Client: The target is a DUF732 domain-containing protein from Synechococcales.

Target sequence: MKLLTIVSVGLLAASPVIGAESKLLETVKRNPAEAQALCKKFKKMNSSGKSAYSKKSTKRLATSRNLTMIDAEVFVTYVVGMYCPDVR

Starting binder sequence: SSPAAVKRLIDDAREFKRDLEAKPPKVAKKWLKRLLKIIKKLVRSLKAAGKEKFAENIAEAKELIKEIEEQIAAL

Here is the predicted structure of the unmutated complex.
């Protein structure tokens, strides 16, 4: 049985979008400049011999963007597949 | 995650699959294979989370898997 999760902050915003998970492709398509900046970062990693798709890299992205691991994998796939498909 | 959120993820993935049709075949094949791996992982995760709760999502994801496999085979 799942324990009660109390997110008690004196908050005003009643409907935060957790929705990076639910709108990932739209986010990538509507923010091409941000997607290109990520591509640049990934290419820099490749120049250092590091994969943009490694578990470690994907975990960092998941943490920084408050995504699940599956969502982060999908997000990277969308960015790279659409804007920088030769990134490794 | 909720069944509605999972449905949106599957719908997005299907749109991405369609977007790859405009890419050169080698590029499309690479990214379809990566998407396939991720969707298969999703199906396993949904089954572990609750086969009955996510039954419709699992069926939709399995359909997408078949569509991706057929698209790869056509390349």
């Amino acid at each position: 049985m799942k324990l009660l999760t109390i997110v008690s902050v004196g908050l005003l915003a009643a409907s935060p979008v957790i929705g990076a998970e639910s709108k990932l492709l739209e986010t990538v398509k509507r923010n091409p400049a941000e997607a290109q900046a990520l591509c640049k970062k990934f290419k820099k990693m490749n120049s250092s011999g590091k994969s943009a798709y490694s578990k470690k890299s994907t975990k960092r992205l998941a943490t920084s963007r408050n995504l699940t691991m599956i969502d982060a994998e999908v997000f990277v796939t969308y960015v790279v597949g659409m804007y920088c498909p030769d990134v490794r | 995650s909720s069944p509605a959120a999972v449905k949106r993820l599957i719908d997005d993935a299907r749109e991405f699959k369609r977007d790859l049709e405009a890419k050169p075949p080698k590029v499309a094949k690479k990214w379809l294979k990566r998407l396939l791996k991720i969707i298969k992982k999703l199906v396993r995760s949904l089954k572990a989370a609750g086969k009955e709760k996510f039954a419709e999502n699992i069926a939709e994801a399995k359909e997408l898997i078949k569509e991706i496999e057929e698209q790869i085979a056509a390349l």

Consultant: Every structure and binding outcome here is a computational prediction, with nothing measured.

Client: The first trial is K41E. Lys41, in the binder's second helix, rests against the target's Ile70 and forms a salt bridge with its Glu73. What does the swap do to binding?

Consultant: It leaves predicted binding about the same, so the starting design remains the parent sequence. Glu41 puts a negative charge beside the target's Glu73, while the binder's first helix trades some contacts for others. That rearrangement may offset the lost salt bridge.

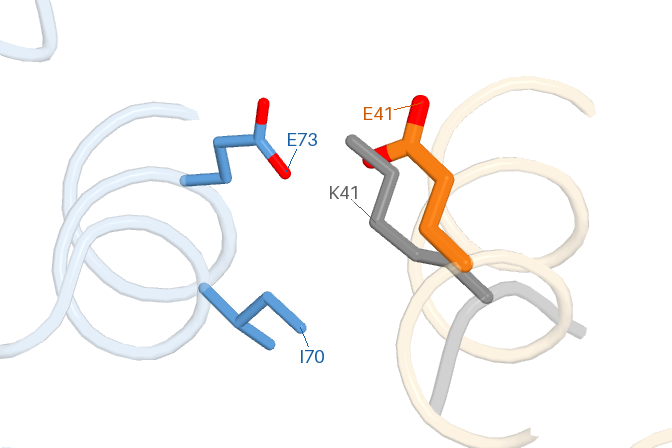
K41E beside the target's Ile70 and Glu73, with the old side chain in gray, the new one in orange and target residues in blue. In every panel, a dashed line is a polar contact in that particular model; only those that persist from model to model count as bonds in the text.

Client: Arg34, in the same helix, lies against the target's Tyr53 and Thr77. What would you anticipate from R34L?

Consultant: A decline in predicted binding. Leucine reaches the same residues, but the binder's Trp31 loses the target's Thr77, and its Asp12 loses a hydrogen bond to the target's Leu25 backbone. Arginine may help position the binder in a way leucine cannot.

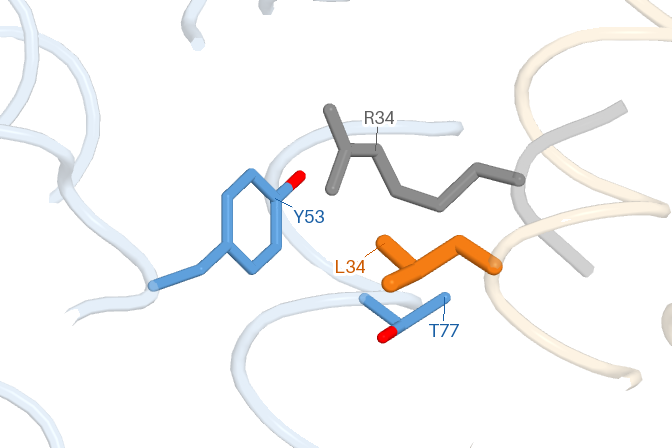
R34L with the target's Tyr53 and Thr77.

Client: Asp19, in the binder's first helix, makes a salt bridge with the target's Lys29. Does D19E disrupt association?

Consultant: Yes, association is predicted to suffer. Glu19 keeps the bridge and also leans on Lys29, and the binder's Lys30 gains a hydrogen bond to the target's Val87 backbone. These contacts don't explain the decline, though the longer side chain may cost more to hold still.

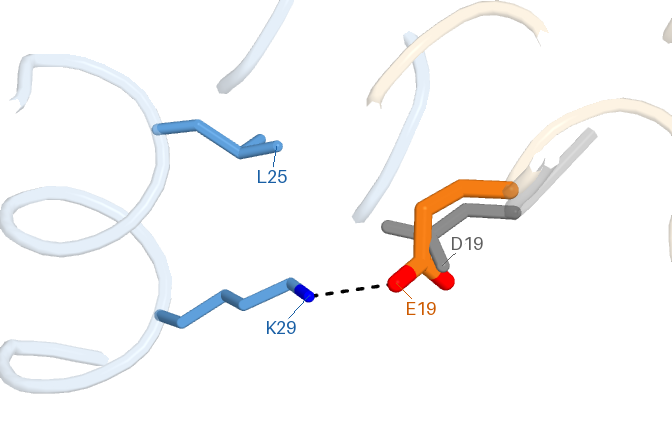
D19E with the target's Leu25 and Lys29.

Client: Lys30, in the binder's second helix, hydrogen-bonds to the backbone of Pro85 in a target loop. Is the K30P variant a stronger binder than the parent sequence?

Consultant: No, it is predicted to be weaker. Pro30 makes no lasting contact, and the binder's Asp12 loses its bond to the target's Leu25. Proline cannot donate a hydrogen bond and tends to distort helices, and either could matter.

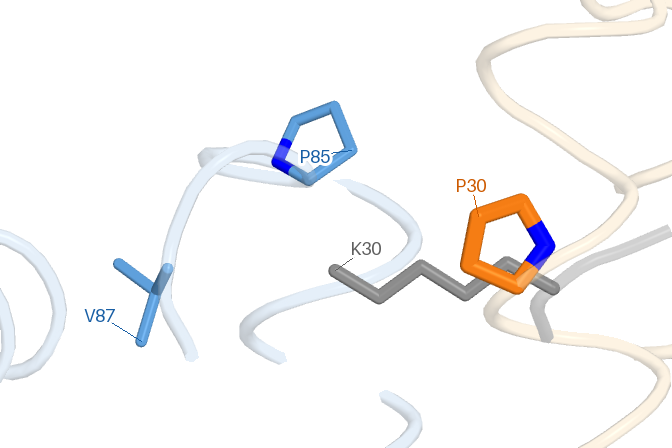
K30P near the target's Pro85 and Val87.

Client: Ala5, early in the binder's first helix, has no steady contact with the target. Explain what A5L does.

Consultant: Predicted binding is essentially unchanged, and the parent sequence stays. Leu5 only grazes the target's Ala20, probably burying too little surface to help.

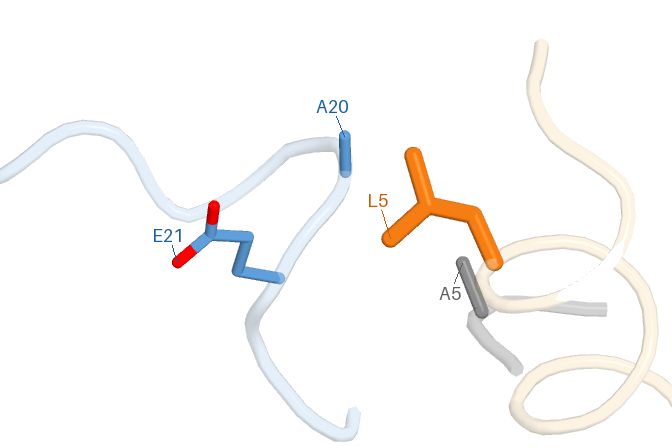
A5L near the target's Ala20 and Glu21.

Client: Arg18, further along that helix, also lacks a steady target contact. What would you expect of R18E?

Consultant: An improvement in predicted binding, and this variant becomes the parent sequence. Glu18 doesn't engage the target either, so the effect looks indirect. Reducing the positive charge of a lysine-rich binder might steady its helices or ease its approach to the target's lysines.

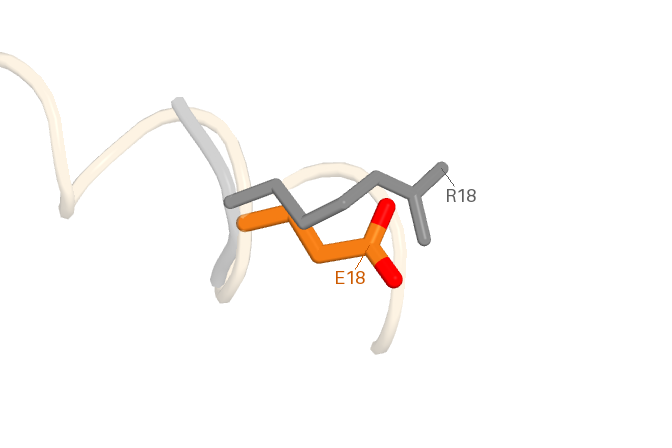
R18E, with no target residue close enough to be drawn.

Client: In this parent sequence, the binder's Lys30 hydrogen-bonds to the backbone of the target's Pro85 and Val87. Does K30F interfere with association?

Consultant: Yes, predicted association is much poorer, and the binder has no reliable placement on the target. Phenylalanine's side chain, like proline's, offers no hydrogen bond, which suggests that this loop needs a donor.

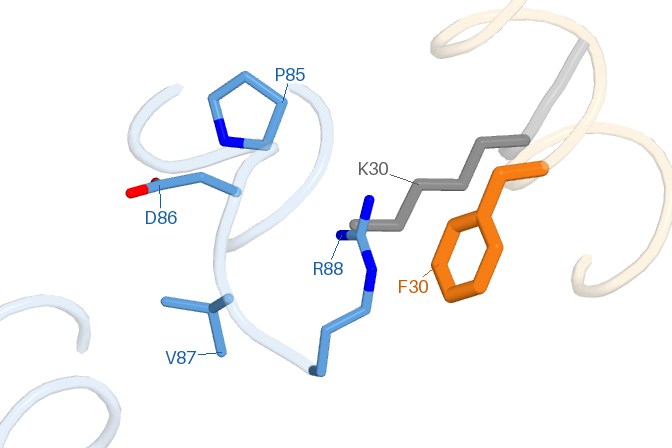
K30F near the target's Pro85, Asp86, Val87 and Arg88.

Client: Take E15M/K30R. The binder's Glu15, in the first helix, touches the target's Leu25 and pairs with its Lys29, while Lys30 holds the loop backbone as before. Does this variant bind more strongly?

Consultant: No, modelled binding is weaker. Met15 gives up the salt bridge and only brushes the target's Leu25. Arg30 bonds to the target's Pro85 but no longer to Val87. Either loss could be responsible, since the swaps come together.

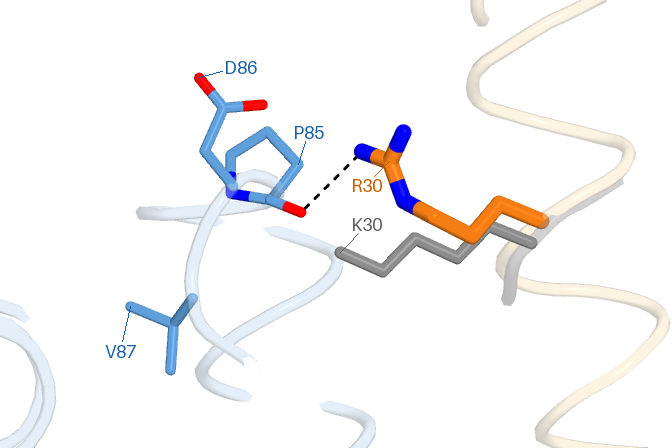
K30R with the target's Pro85, Asp86 and Val87.

Client: The binder's Ala5 now sits against the target's Ala20. How does A5E affect binding?

Consultant: It greatly impairs predicted binding. Glu5 hardly reaches Ala20. Leucine was tolerated here in the earlier parent sequence, so charge is a likelier culprit than size, perhaps because the target's Glu21 is close by.

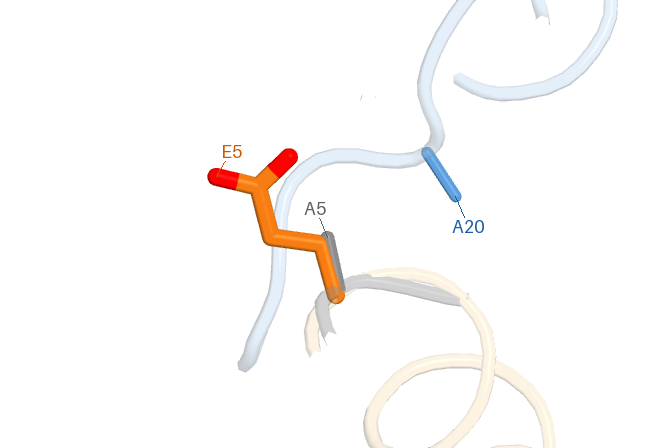
A5E near the target's Ala20, with the old binder laid onto the new pose.

Client: Ser1, at the binder's loose N-terminal end, just grazes the target's Val17. What do you anticipate with S1I?

Consultant: A steep predicted decline, with no dependable bound arrangement. Losing so faint a contact doesn't account for a change that large.

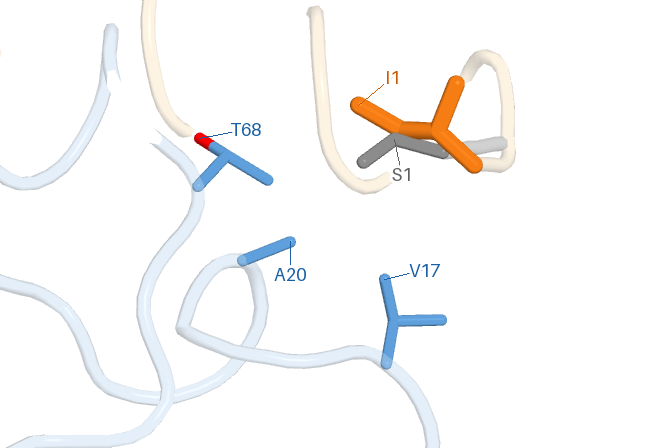
S1I near the target's Val17, Ala20 and Thr68, with the variant laid onto the earlier design's pose.

Client: Arg14, in the binder's first helix, makes no lasting target contact. Does R14K disturb association?

Consultant: Yes, severely in the prediction, which leaves the binder's position uncertain. The charge is preserved and there was no steady contact to lose, so the interface offers no explanation.

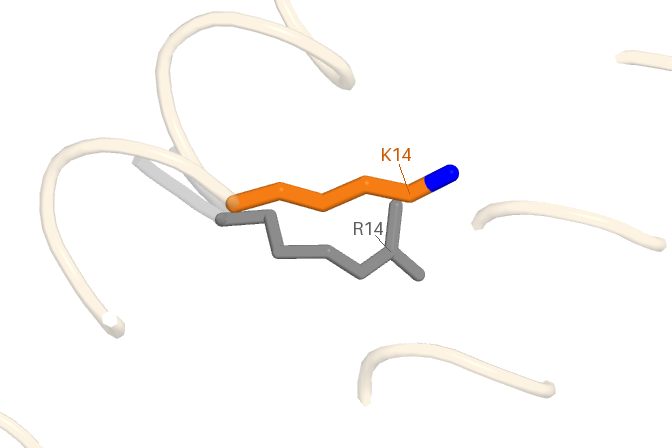
R14K, with no target residue near enough to be shown.

Client: V27T/I38K changes the binder's second helix. Val27 rests on the target's Pro85, and Ile38 on its Glu73 and Val74. Is this a stronger binder?

Consultant: No, it is predicted to be far weaker, with no trustworthy docked structure. Both swaps make a hydrophobic contact polar. Burying lysine against the target's Val74 could be costly even with Glu73 nearby, but the threonine may share the blame.

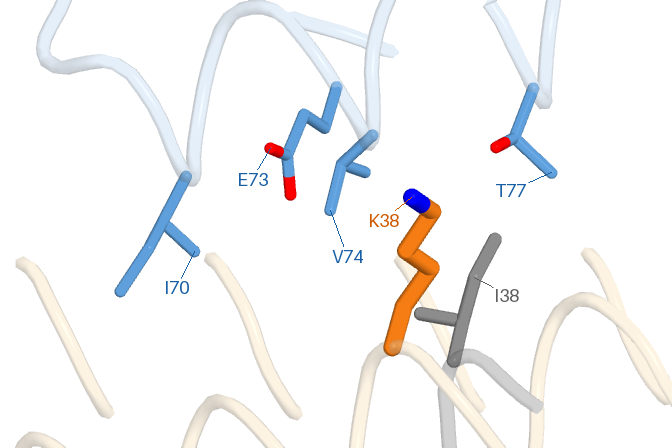
I38K near the target's Ile70, Glu73, Val74 and Thr77.

Client: In D12E/K53R, the binder's Asp12, in the first helix, hydrogen-bonds to the target's Leu24 backbone and touches its Leu25. Lys53, in a binder loop, has no steady target contact. What happens to binding?

Consultant: Predicted binding is enhanced, and both swaps enter the parent sequence. Glu12 lies against the target's Lys23 and Leu25 and hydrogen-bonds to the backbone of Leu24, Leu25 and Glu26, despite Glu26's like charge. A helix start exposes backbone NH groups, and glutamate's extra reach may cap this one better. Arg53 remains out of contact, though neither swap is tested alone.

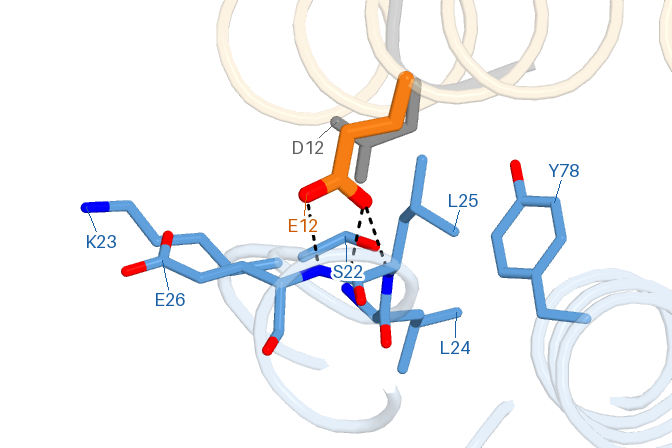
D12E with the target's Ser22, Lys23, Leu24, Leu25, Glu26 and Tyr78.

Client: Leu42, in the binder's second helix, sits against the target's Ile70. What outcome would you expect from L42Q?

Consultant: A drop in predicted binding. Gln42 contacts the target's Ile18 instead. The binder's Lys41 stops packing against the target's Ile70 and Glu73, and its Ala13 loses a backbone hydrogen bond to the target's Tyr78. New contacts form elsewhere, but a polar amide probably suits these isoleucines poorly.

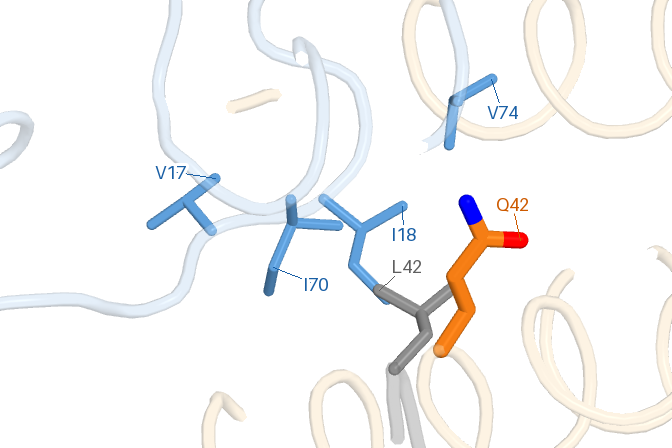
L42Q with the target's Val17, Ile18, Ile70 and Val74.

Client: Leu9, in the binder's first helix, lightly touches the target's Ser22, Asp71 and Tyr78. Does L9F disrupt association?

Consultant: Yes, modelled association weakens. Phe9 settles against the target's Ala20 and Val74, and contacts appear around its Met82 and Pro85, but the binder's Lys41 and Leu42 both leave the target's Ile70. The larger ring may lever that end of the second helix away.

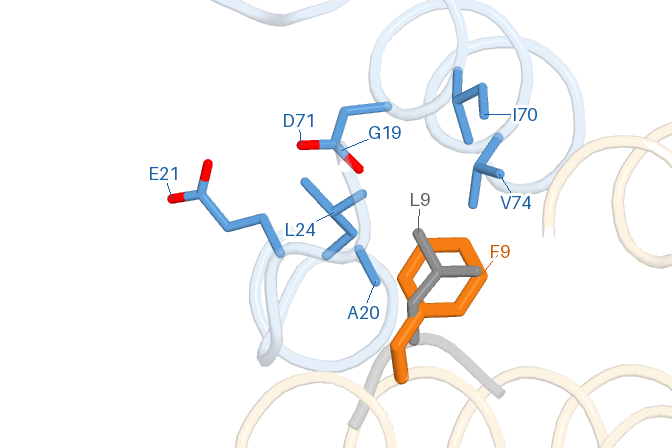
L9F among the target's Gly19, Ala20, Glu21, Leu24, Ile70, Asp71 and Val74.

Client: Consider S2H/K41L. Ser2, at the binder's N-terminal end, has no steady contact. Lys41 lies against the target's Ile70 and Glu73 and forms a salt bridge with the latter. Is the variant stronger than the parent sequence?

Consultant: No, far weaker by prediction, and its placement is unresolved. Leucine cannot make the salt bridge, but K41E gave that up earlier at little cost. Position 41 may need a polar tip, or His2 may be responsible.

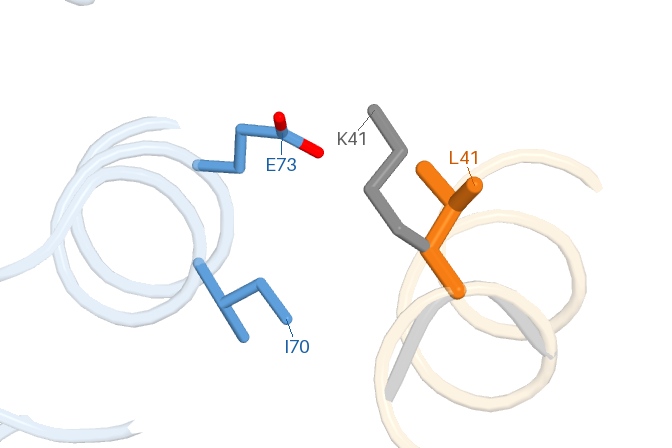
K41L near the target's Ile70 and Glu73, with the variant laid onto the earlier design's pose.

Client: Trp31, in the binder's second helix, spreads across the target's Tyr53, Thr77, Val80, Gly81 and Pro85. Explain what W31I does to binding.

Consultant: It greatly enhances predicted binding, making this the parent sequence. Ile31 rests only on the target's Gly81, and Lys23, in a binder loop, gains a hydrogen bond to the target's Met82 backbone. That bond also appears in the less successful L42Q and L9F variants, so it is unlikely to be the whole reason. A compact side chain may let the helices seat better than tryptophan allows.

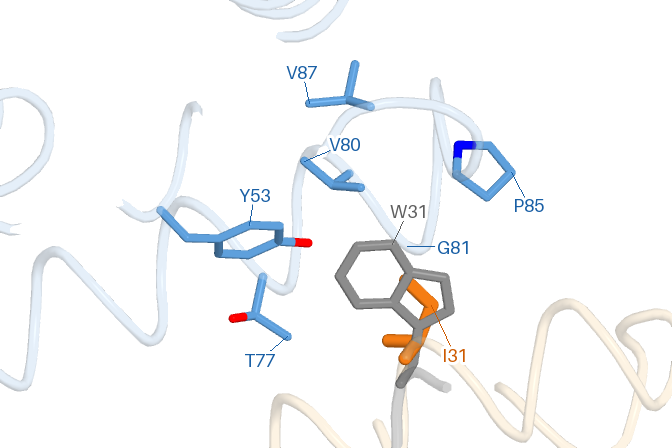
W31I with the target's Tyr53, Thr77, Val80, Gly81, Pro85 and Val87.

Client: In F16Y/R34W, the binder's Phe16, in the first helix, nestles against the target's Leu25, Thr77 and Tyr78, and Arg34 rests on the target's Tyr53. What would you anticipate?

Consultant: A large predicted decline, with no convincing bound structure. Tyrosine may push a hydroxyl into a snug, largely hydrophobic site, while tryptophan, like leucine earlier, removes arginine's charge and flexibility. Their effects can't be separated.

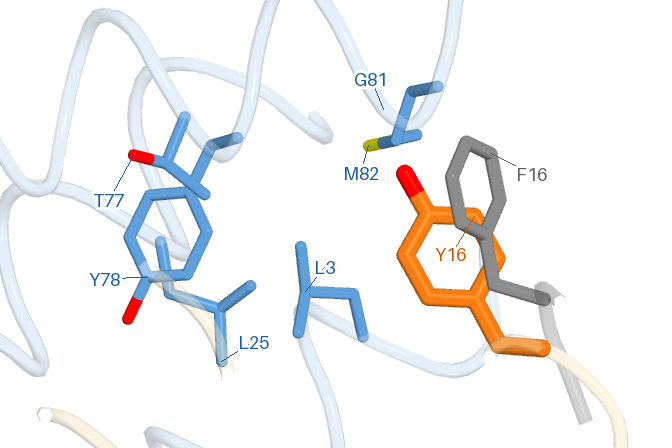
F16Y near the target's Leu3, Leu25, Thr77, Tyr78, Gly81 and Met82.

Client: Which design is best overall?

Consultant: The one carrying D12E/R18E/W31I/K53R. It is predicted to bind far better than the starting design, with a confidently modelled interface.

Final binder sequence: SSPAAVKRLIDEAREFKEDLEAKPPKVAKKILKRLLKIIKKLVRSLKAAGKERFAENIAEAKELIKEIEEQIAAL

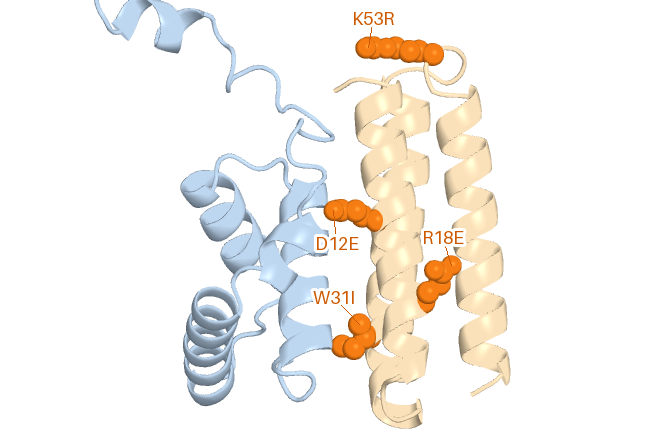
The whole final complex, with the target in pale blue, the binder in pale orange and side chains that differ from the start as orange spheres.

Client: What does this target want from a binder?

Consultant: The predictions favor hydrophobic side chains of measured size along the target helix from Ile70 to Met82. The binder's Leu9 and Ile38 meet the target's Val74, Leu42 covers its Ile18 and Ile70, and Phe16 fits against its Leu25, Thr77 and Tyr78. Over the target's Gly81, isoleucine at binder position 31 is strongly preferred to tryptophan, with Val27 nearby on the target's Pro85.

Around that core, they favor well-placed polar groups. The binder's Glu12 caps the backbone at the target's Leu24 and Leu25, and Glu15 and Asp19 pair with the target's Lys29. The binder's Lys30 bonds to the target's Pro85 and Val87 backbone, Lys23 to its Met82, and the Ala13 backbone to its Tyr78. Arg34 is worth keeping against the target's Tyr53, whereas Lys41's salt bridge seems dispensable. Away from the interface, glutamate is preferred to arginine at binder position 18.

On the binder, the predictions argue against an aromatic ring at 9, glutamate at 5 or 19, glutamine at 42, leucine at 34 and loss of the donor at 30. Paired swaps also cast doubt on polar replacements at 27 and 38 and larger rings at 16 and 34. Even positions with little or no contact, such as 1 and 14, cannot be assumed free to change.